Reading a Minibinder Interface, One Substitution After Another

The binder covers a patch of helix, strand and loop on the sigma 54 modulation protein / S30EA ribosomal protein from Pirellulaceae, shown here as what may be a single domain. All structures and effects come from computation rather than measurement, and real binding may differ.

Target: MMLSTHFGNLEASPSVRSDVEDLLLAAVDRFRSRVRTVKVSVRDVNGPRGGIDKKCRCVVHLKKMAPIVIEDADQNYRNLFNRVAERVSYTLSQKVDRVQKKSRSKKSKGKSSELANRSPA

Starting binder, 81 residues: SSEENIRILKKLLREAEKLLREAKKQGNSDLAFKLELLIFSIENVIDDVKGKKISSETVENKIKKYRKEIRELRKEVEESQ

Modelled complex:
Amino acid sequence: MMLSTHFGNLEASPSVRSDVEDLLLAAVDRFRSRVRTVKVSVRDVNGPRGGIDKKCRCVVHLKKMAPIVIEDADQNYRNLFNRVAERVSYTLSQKVDRVQKKSRSKKSKGKSSELANRSPA
Amino acid sequence: SSEENIRILKKLLREAEKLLREAKKQGNSDLAFKLELLIFSIENVIDDVKGKKISSETVENKIKKYRKEIRELRKEVEESQ
């Protein structure tokens, strides 16, 4: 699994780069065997007017599945990155659950995934 | 030790926030961008320490790096005056 972070034409400190990468790595770690790459791009759009001016795009390329693309924006980087990480983790688990449910339907009855799939409804 | 690390991180956070205010007064958007991101990093590590999600060794290494980076950014703020 490879992870890369881009800050457009601006530079973030090495610590920031590492910390953003660690947050996204944790978000996908449960399913890391299915992940090829995680690419994160971060920018601050022209926002001297204030408002929602920080944007993040995260693309997770998966093995044998379509990629996940999460885009979000916020006034605050902490809210932005935490929400992106949460959305990536949730979407990834939903994709994996859908694939596992399909596989179990073909062969035999599932065990634990049936409980997870029936609870949210 | 976790309490000491949080105390140190909060001090670094206050320093970064002060520098951010100064960078914004200067109209230095590149410097403000760097500082806003560094503030995210420090806040995130504080949360990880409080949640016991990070080793003391890792936190101490991050503190050393944040101190260095804050020192460098402080010089940039002062040189822009």

The target offers hydrophobic F7, V16, V20, Y77 and F81, alongside charged D19, D22, D44, K54 and R78. The binder meets them with its second and third helices. Every substitution is in the binder, and each variant is built from and compared with the incumbent, the best design so far.

1. Is binding impaired by D to R at position 30 and F to I at position 40? Prediction: yes, severely. In helix 2, D30 lay against target L10, and F40 against target V20, L23, Y77, R78 and F81. The variant has no reliable bound arrangement. Losing the broad aromatic ring may matter, but either substitution could be responsible.

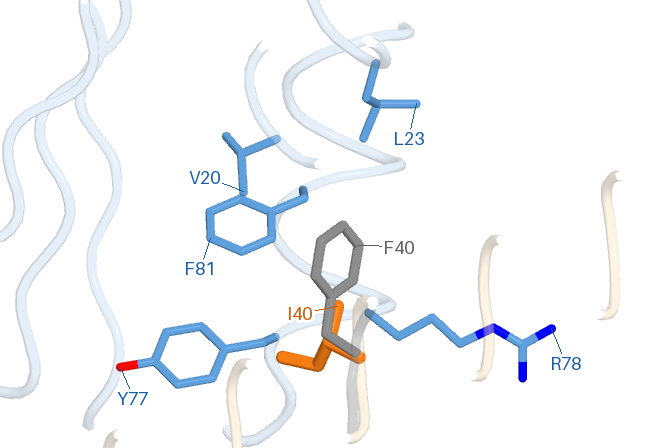
F to I at binder position 40, overlaid on the earlier pose near target V20, L23, Y77, R78 and F81, with the old side chain gray, the new one orange and target residues blue. The close-ups each come from a single predicted structure, whose polar contacts are dashed; only those that persist from model to model count as bonds in the text.

2. Are L to S at position 37 and E to Q at position 43 expected to increase affinity? Prediction: no, a large decrease is expected. Binder L37 nestled among target F7, V16, Y77 and F81, while E43 touched target R78. No convincing complex forms, plausibly because small, polar serine cannot fill that oily space.

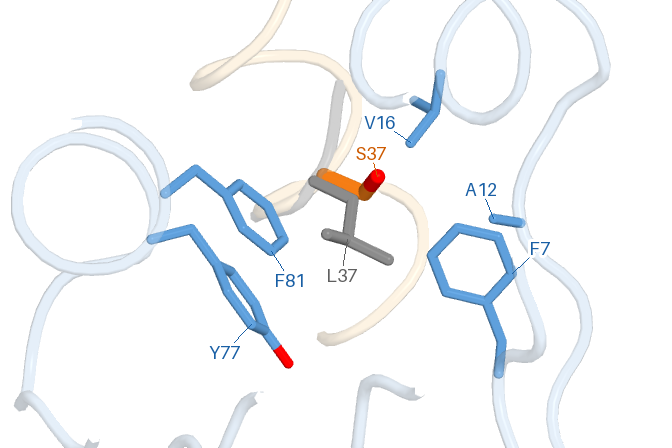
L to S at binder position 37, overlaid on the earlier pose near target F7, V16, Y77 and F81.

3. Do L to F at position 37 and E to F at position 69 hurt binding? Prediction: yes, badly. The binder's placement becomes uncertain. Phenylalanine may crowd the space leucine occupied, and at position 69, in helix 3, it cannot make glutamate's hydrogen bonds to target S13 and S15.

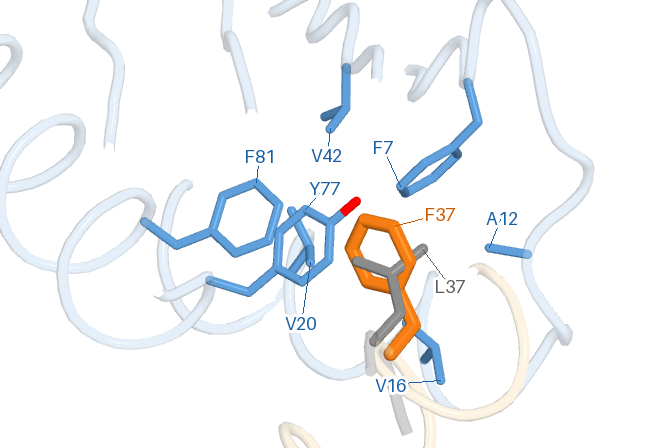
L to F at binder position 37, near target F7, V16, Y77 and F81.

4. Is the effect on affinity of F to Q at position 33, E to Q at position 43 and Q to A at position 81 positive, negative or null? Prediction: positive, and this variant becomes the incumbent. Binder Q33 gives up packing on target F7 and Y77, keeps L10, and adds a hydrogen bond to D44. Binder Q43 still touches target R78, and the binder's last residue makes no lasting contact either way. Binder K34 also gains a salt bridge to target E11. An amide may suit this polar edge, though the three substitutions cannot be credited separately.

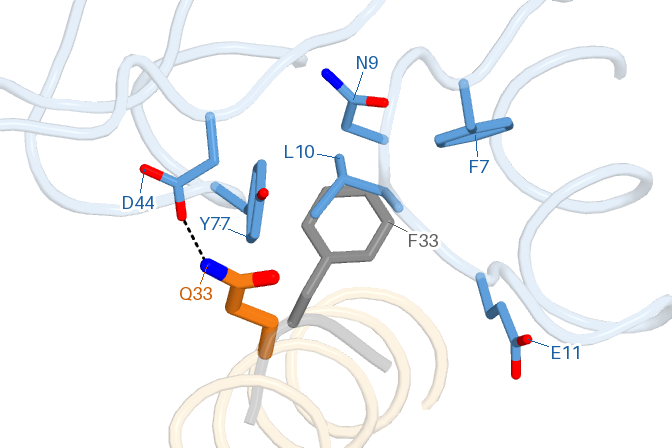
F to Q at binder position 33, near target F7, L10, D44 and Y77.

5. Claim: L to V at position 37, Q to E at position 43 and E to L at position 69 make a better binder. Agree or disagree? Prediction: disagree, it binds far worse and has no dependable pose. Valine may fall short of the target's hydrophobic cluster, and leucine cannot hydrogen-bond to target S13 or S15. Position 43, beside target R78, simply regains its original residue.

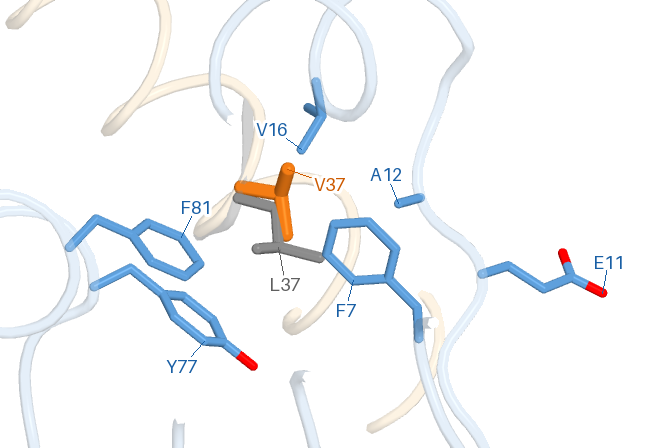
L to V at binder position 37, overlaid on the earlier pose near target F7, V16, Y77 and F81.

6. Would D to Q at position 47 count as affinity maturation? Prediction: no, it erodes affinity. Binder D47, in helix 2, formed a salt bridge with target R78, which neutral glutamine only grazes. As this is the sole substitution, the negative charge probably matters.

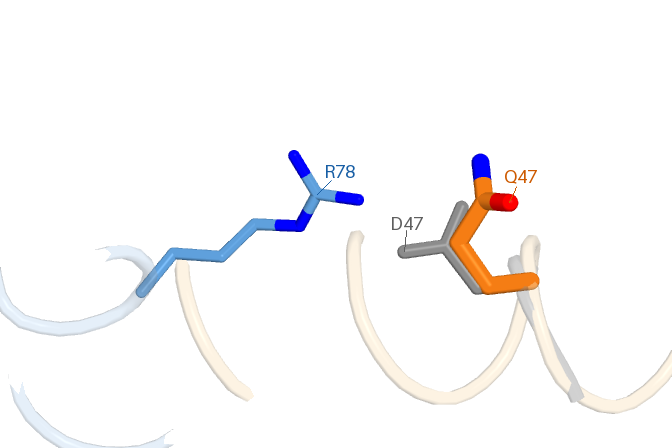
D to Q at binder position 47, beside target R78.

7. Is binding impaired by S to A at position 2 and K to A at position 64? Prediction: no, it is preserved, and the incumbent stays. These positions, in helices 1 and 3, have no persistent target contact before or after. Binder L37 picks up a contact with target L10, to no evident benefit.

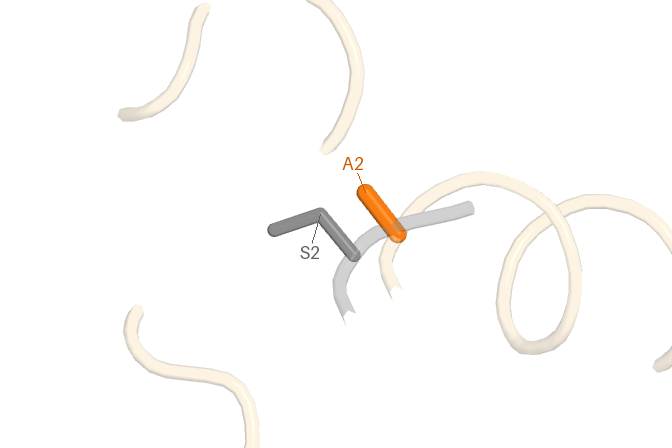
S to A at binder position 2, with no target residue near enough to draw.

8. Are L to Q at position 37 and Q to H at position 43 expected to increase affinity? Prediction: no, a steep drop is expected. The model finds no trustworthy complex. A polar amide probably fits poorly among the target's hydrophobic side chains, although histidine beside target R78 may contribute.

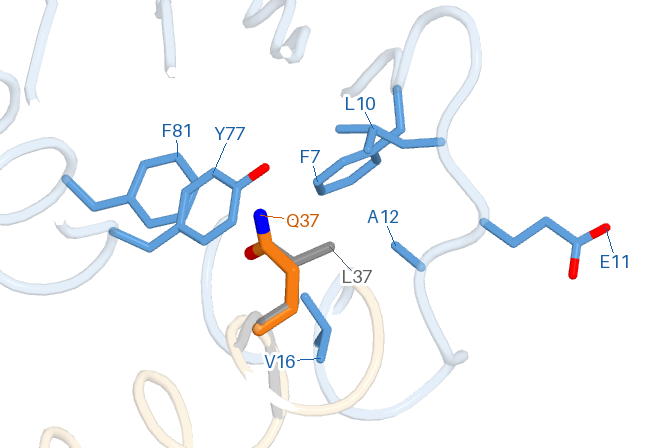
L to Q at binder position 37, overlaid on the earlier pose near target F7, V16, Y77 and F81.

9. Do N to F at position 5, S to A at position 41 and V to T at position 45 hurt binding? Prediction: yes, greatly. Binder A41 still touches target D19 but lacks serine's hydrogen bond to it. Binder T45 loses valine's faint contact with D19, and position 5 stays off the interface. Contacts from binder L37 to target F81, and from binder Y66 and E69 to target S15, also go. The missing hydroxyl is a plausible but unproven cause.

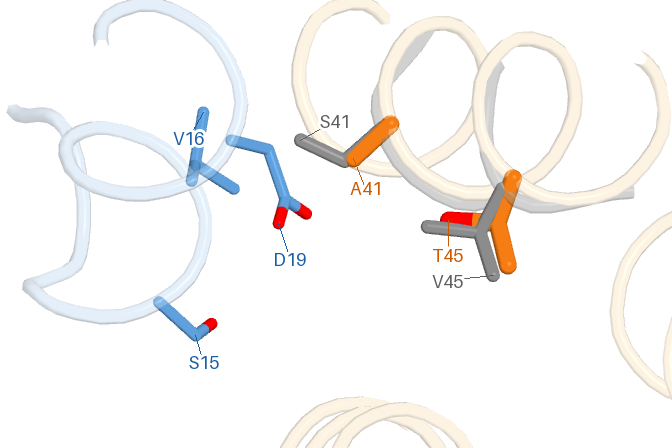
S to A at binder position 41 and V to T at position 45, near target S15, V16 and D19.

10. Is the effect of Q to N at position 33, F to M at position 40 and K to H at position 62 positive, negative or null? Prediction: strongly negative, with no settled binding arrangement. Asparagine shortens the reach toward target D44, and methionine removes an aromatic ring. In helix 3, mostly neutral histidine replaces a lysine that formed salt bridges with target D19 and D22. Any of these could be costly.

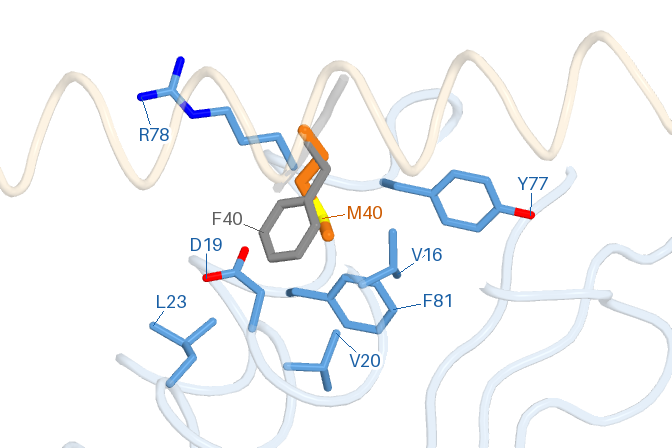
F to M at binder position 40, near target V20, L23, Y77, R78 and F81.

11. Claim: K to A at position 34 makes a better binder. Agree or disagree? Prediction: disagree, it binds much worse. Binder K34, in helix 2, lay against target loop residue E11 and paired with its charge, whereas alanine makes no stable contact. Binder Y66 and E69 also lose contacts with target S15, suggesting that the lysine helps seat the whole binder.

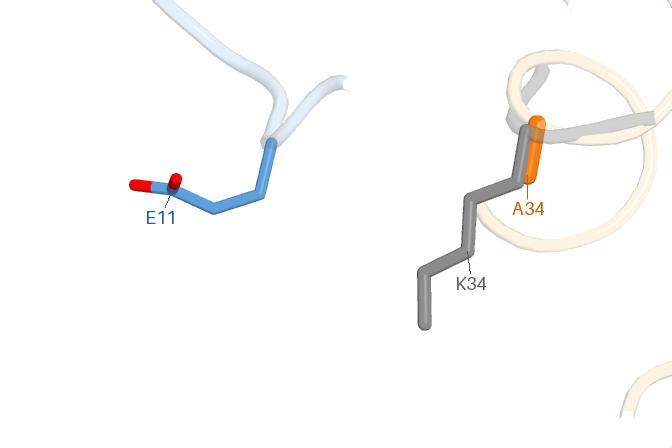
K to A at binder position 34, beside target E11.

12. Would F to W at position 40 and S to D at position 56 count as affinity maturation? Prediction: yes, affinity rises, and this variant becomes the incumbent. Binder W40 keeps target V20, Y77, R78 and F81, trading L23 for D19, while the hydrogen bond from binder Q33 to target D44 lapses. Position 56, in helix 3, stays clear of the target. The larger ring may cover the patch better, but it is not tested alone.

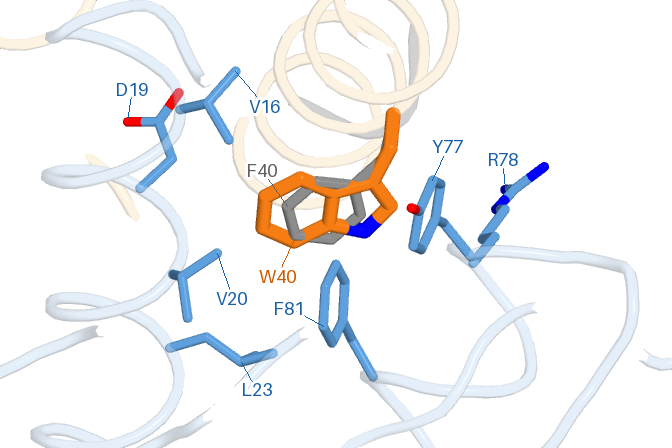
F to W at binder position 40, near target D19, V20, Y77, R78 and F81.

13. Is binding impaired by S to R at position 29? Prediction: not at all; it is enhanced, and this variant takes over as incumbent. Serine, in helix 2, had no lasting target contact, but arginine forms salt bridges with target strand residues D44 and D53. Binder Q33 now hydrogen-bonds to target D44 and Y77, and binder E36 no longer sits close to the like charge of D44. A long, positive side chain appears to complement this acidic spot.

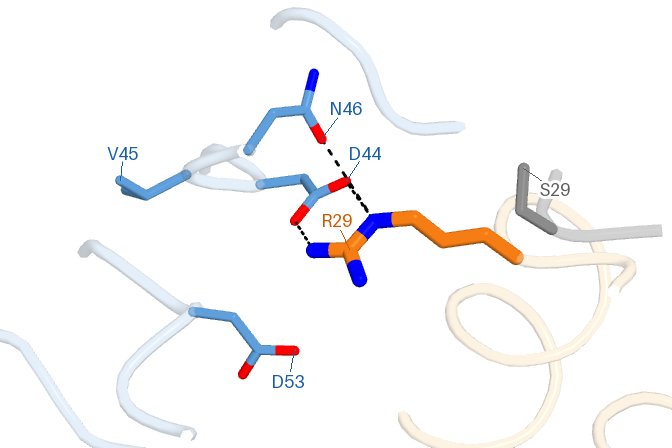
S to R at binder position 29, near target D44 and D53.

14. Is E to A at position 69 expected to increase affinity? Prediction: no, a large decrease is expected. Binder E69 rested on target S13, P14 and S15, hydrogen-bonding to S15, backbone included. Alanine merely brushes S13, and binder Q33 loses its bond to target D44. New contacts from binder R29 to target N46 and binder K65 to target S15 do not compensate. Glutamate probably anchors the binder at the start of this target helix.

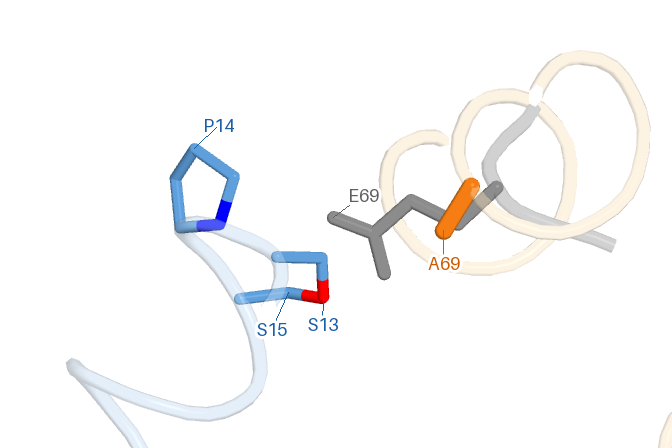
E to A at binder position 69, near target S13, P14 and S15.

15. Do R to H at position 29, Q to N at position 33 and Q to V at position 43 hurt binding? Prediction: yes, they hurt. Binder H29 loses both salt bridges, and N33 keeps the hydrogen bond to target Y77 but loses D44 and L10. Binder V43 sits more fully against target R78 than glutamine did. The shorter side chains at 29 and 33 likely leave target D44 poorly partnered.

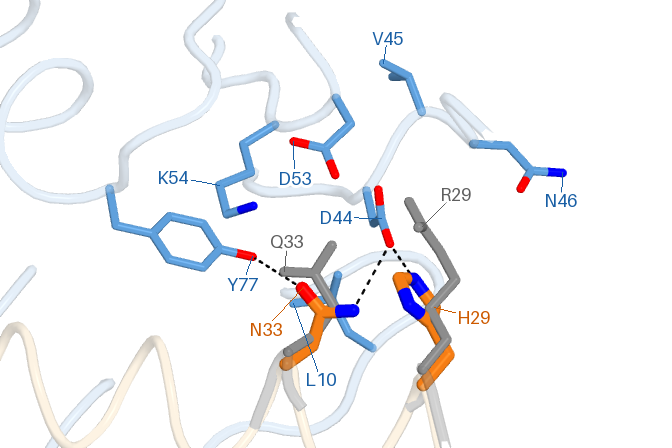
Q to N at binder position 33 and R to H at position 29, near target L10, D44, D53 and Y77.

16. Is the effect of Q to M at position 33 positive, negative or null? Prediction: negative. Methionine touches target L10, V42, R43 and D44 but forfeits the hydrogen bonds to D44 and Y77. Binder R29 loses its salt bridge to target D44, and binder E36 again lies near that like charge. Polar pairing seems more useful here than extra packing.

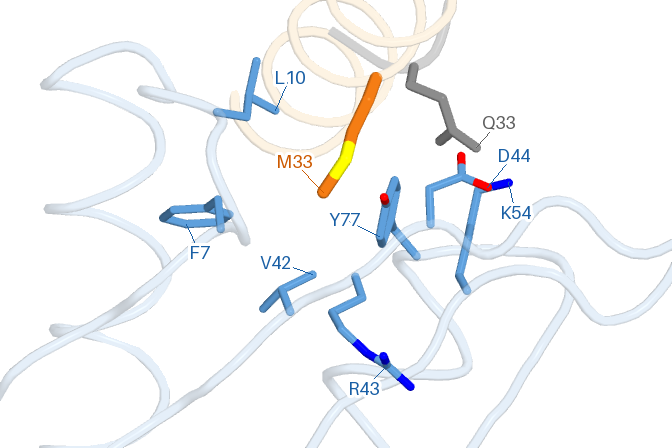
Q to M at binder position 33, near target L10, V42, R43, D44 and Y77.

17. Claim: R to K at position 29 and E to I at position 69 make a better binder. Agree or disagree? Prediction: disagree, it binds far worse. Despite its charge, binder K29 makes neither salt bridge and only skims target N46. Binder I69 touches target S13 but loses the hydrogen bonds to S15. Binder K65 gains contact with S15 as Y66 loses it, and binder Q33 loses its bond to target Y77. Both substitutions plausibly contribute.

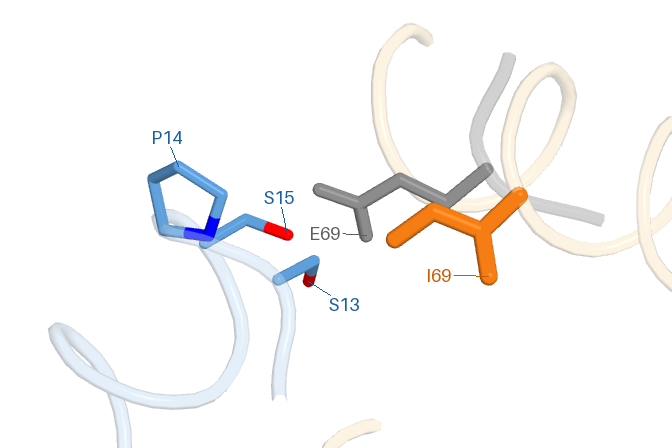
E to I at binder position 69, near target S13, P14 and S15.

The best design is variant 13, with a confidently modelled interface and predicted binding far better than the start. It carries S to R at position 29, F to Q at 33, F to W at 40, E to Q at 43, S to D at 56 and Q to A at 81.

Final binder: SSEENIRILKKLLREAEKLLREAKKQGNRDLAQKLELLIWSIQNVIDDVKGKKISDETVENKIKKYRKEIRELRKEVEESA

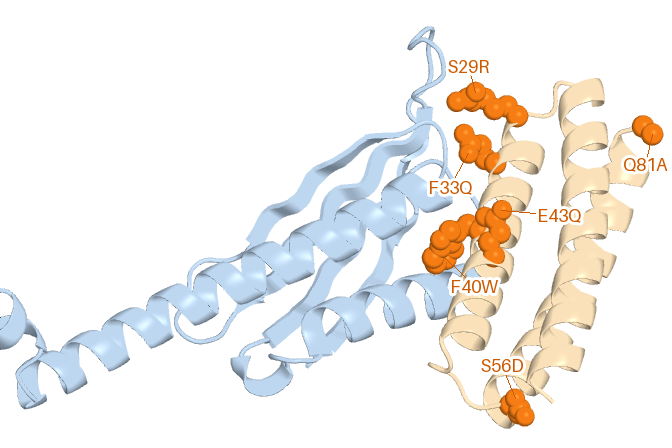
The final complex, with the target pale blue, the binder pale orange and side chains that differ from the start as orange spheres.

For this target, the predictions favor a hydrophobic center flanked by matched polar partners. At the center, they favor leucine at binder position 37 and a large aromatic at 40, against target F7, V16, V20, Y77 and F81. Every replacement of L37, and each nonaromatic residue at 40, fares badly, though always alongside other substitutions.

Single substitutions give the clearest support, favoring binder R29 for target D44 and D53, binder Q33 for target D44 and Y77, binder K34 for target E11, binder D47 for target R78, and binder E69 for target S15. With less direct evidence, the models also favor keeping binder S41, K62 and Y66 around target D19, and binder E36 beside target K54. They disfavor resizing the central leucine or making it polar, shortening the arginine, removing paired charges, and trading hydrogen bonds for hydrophobic contact.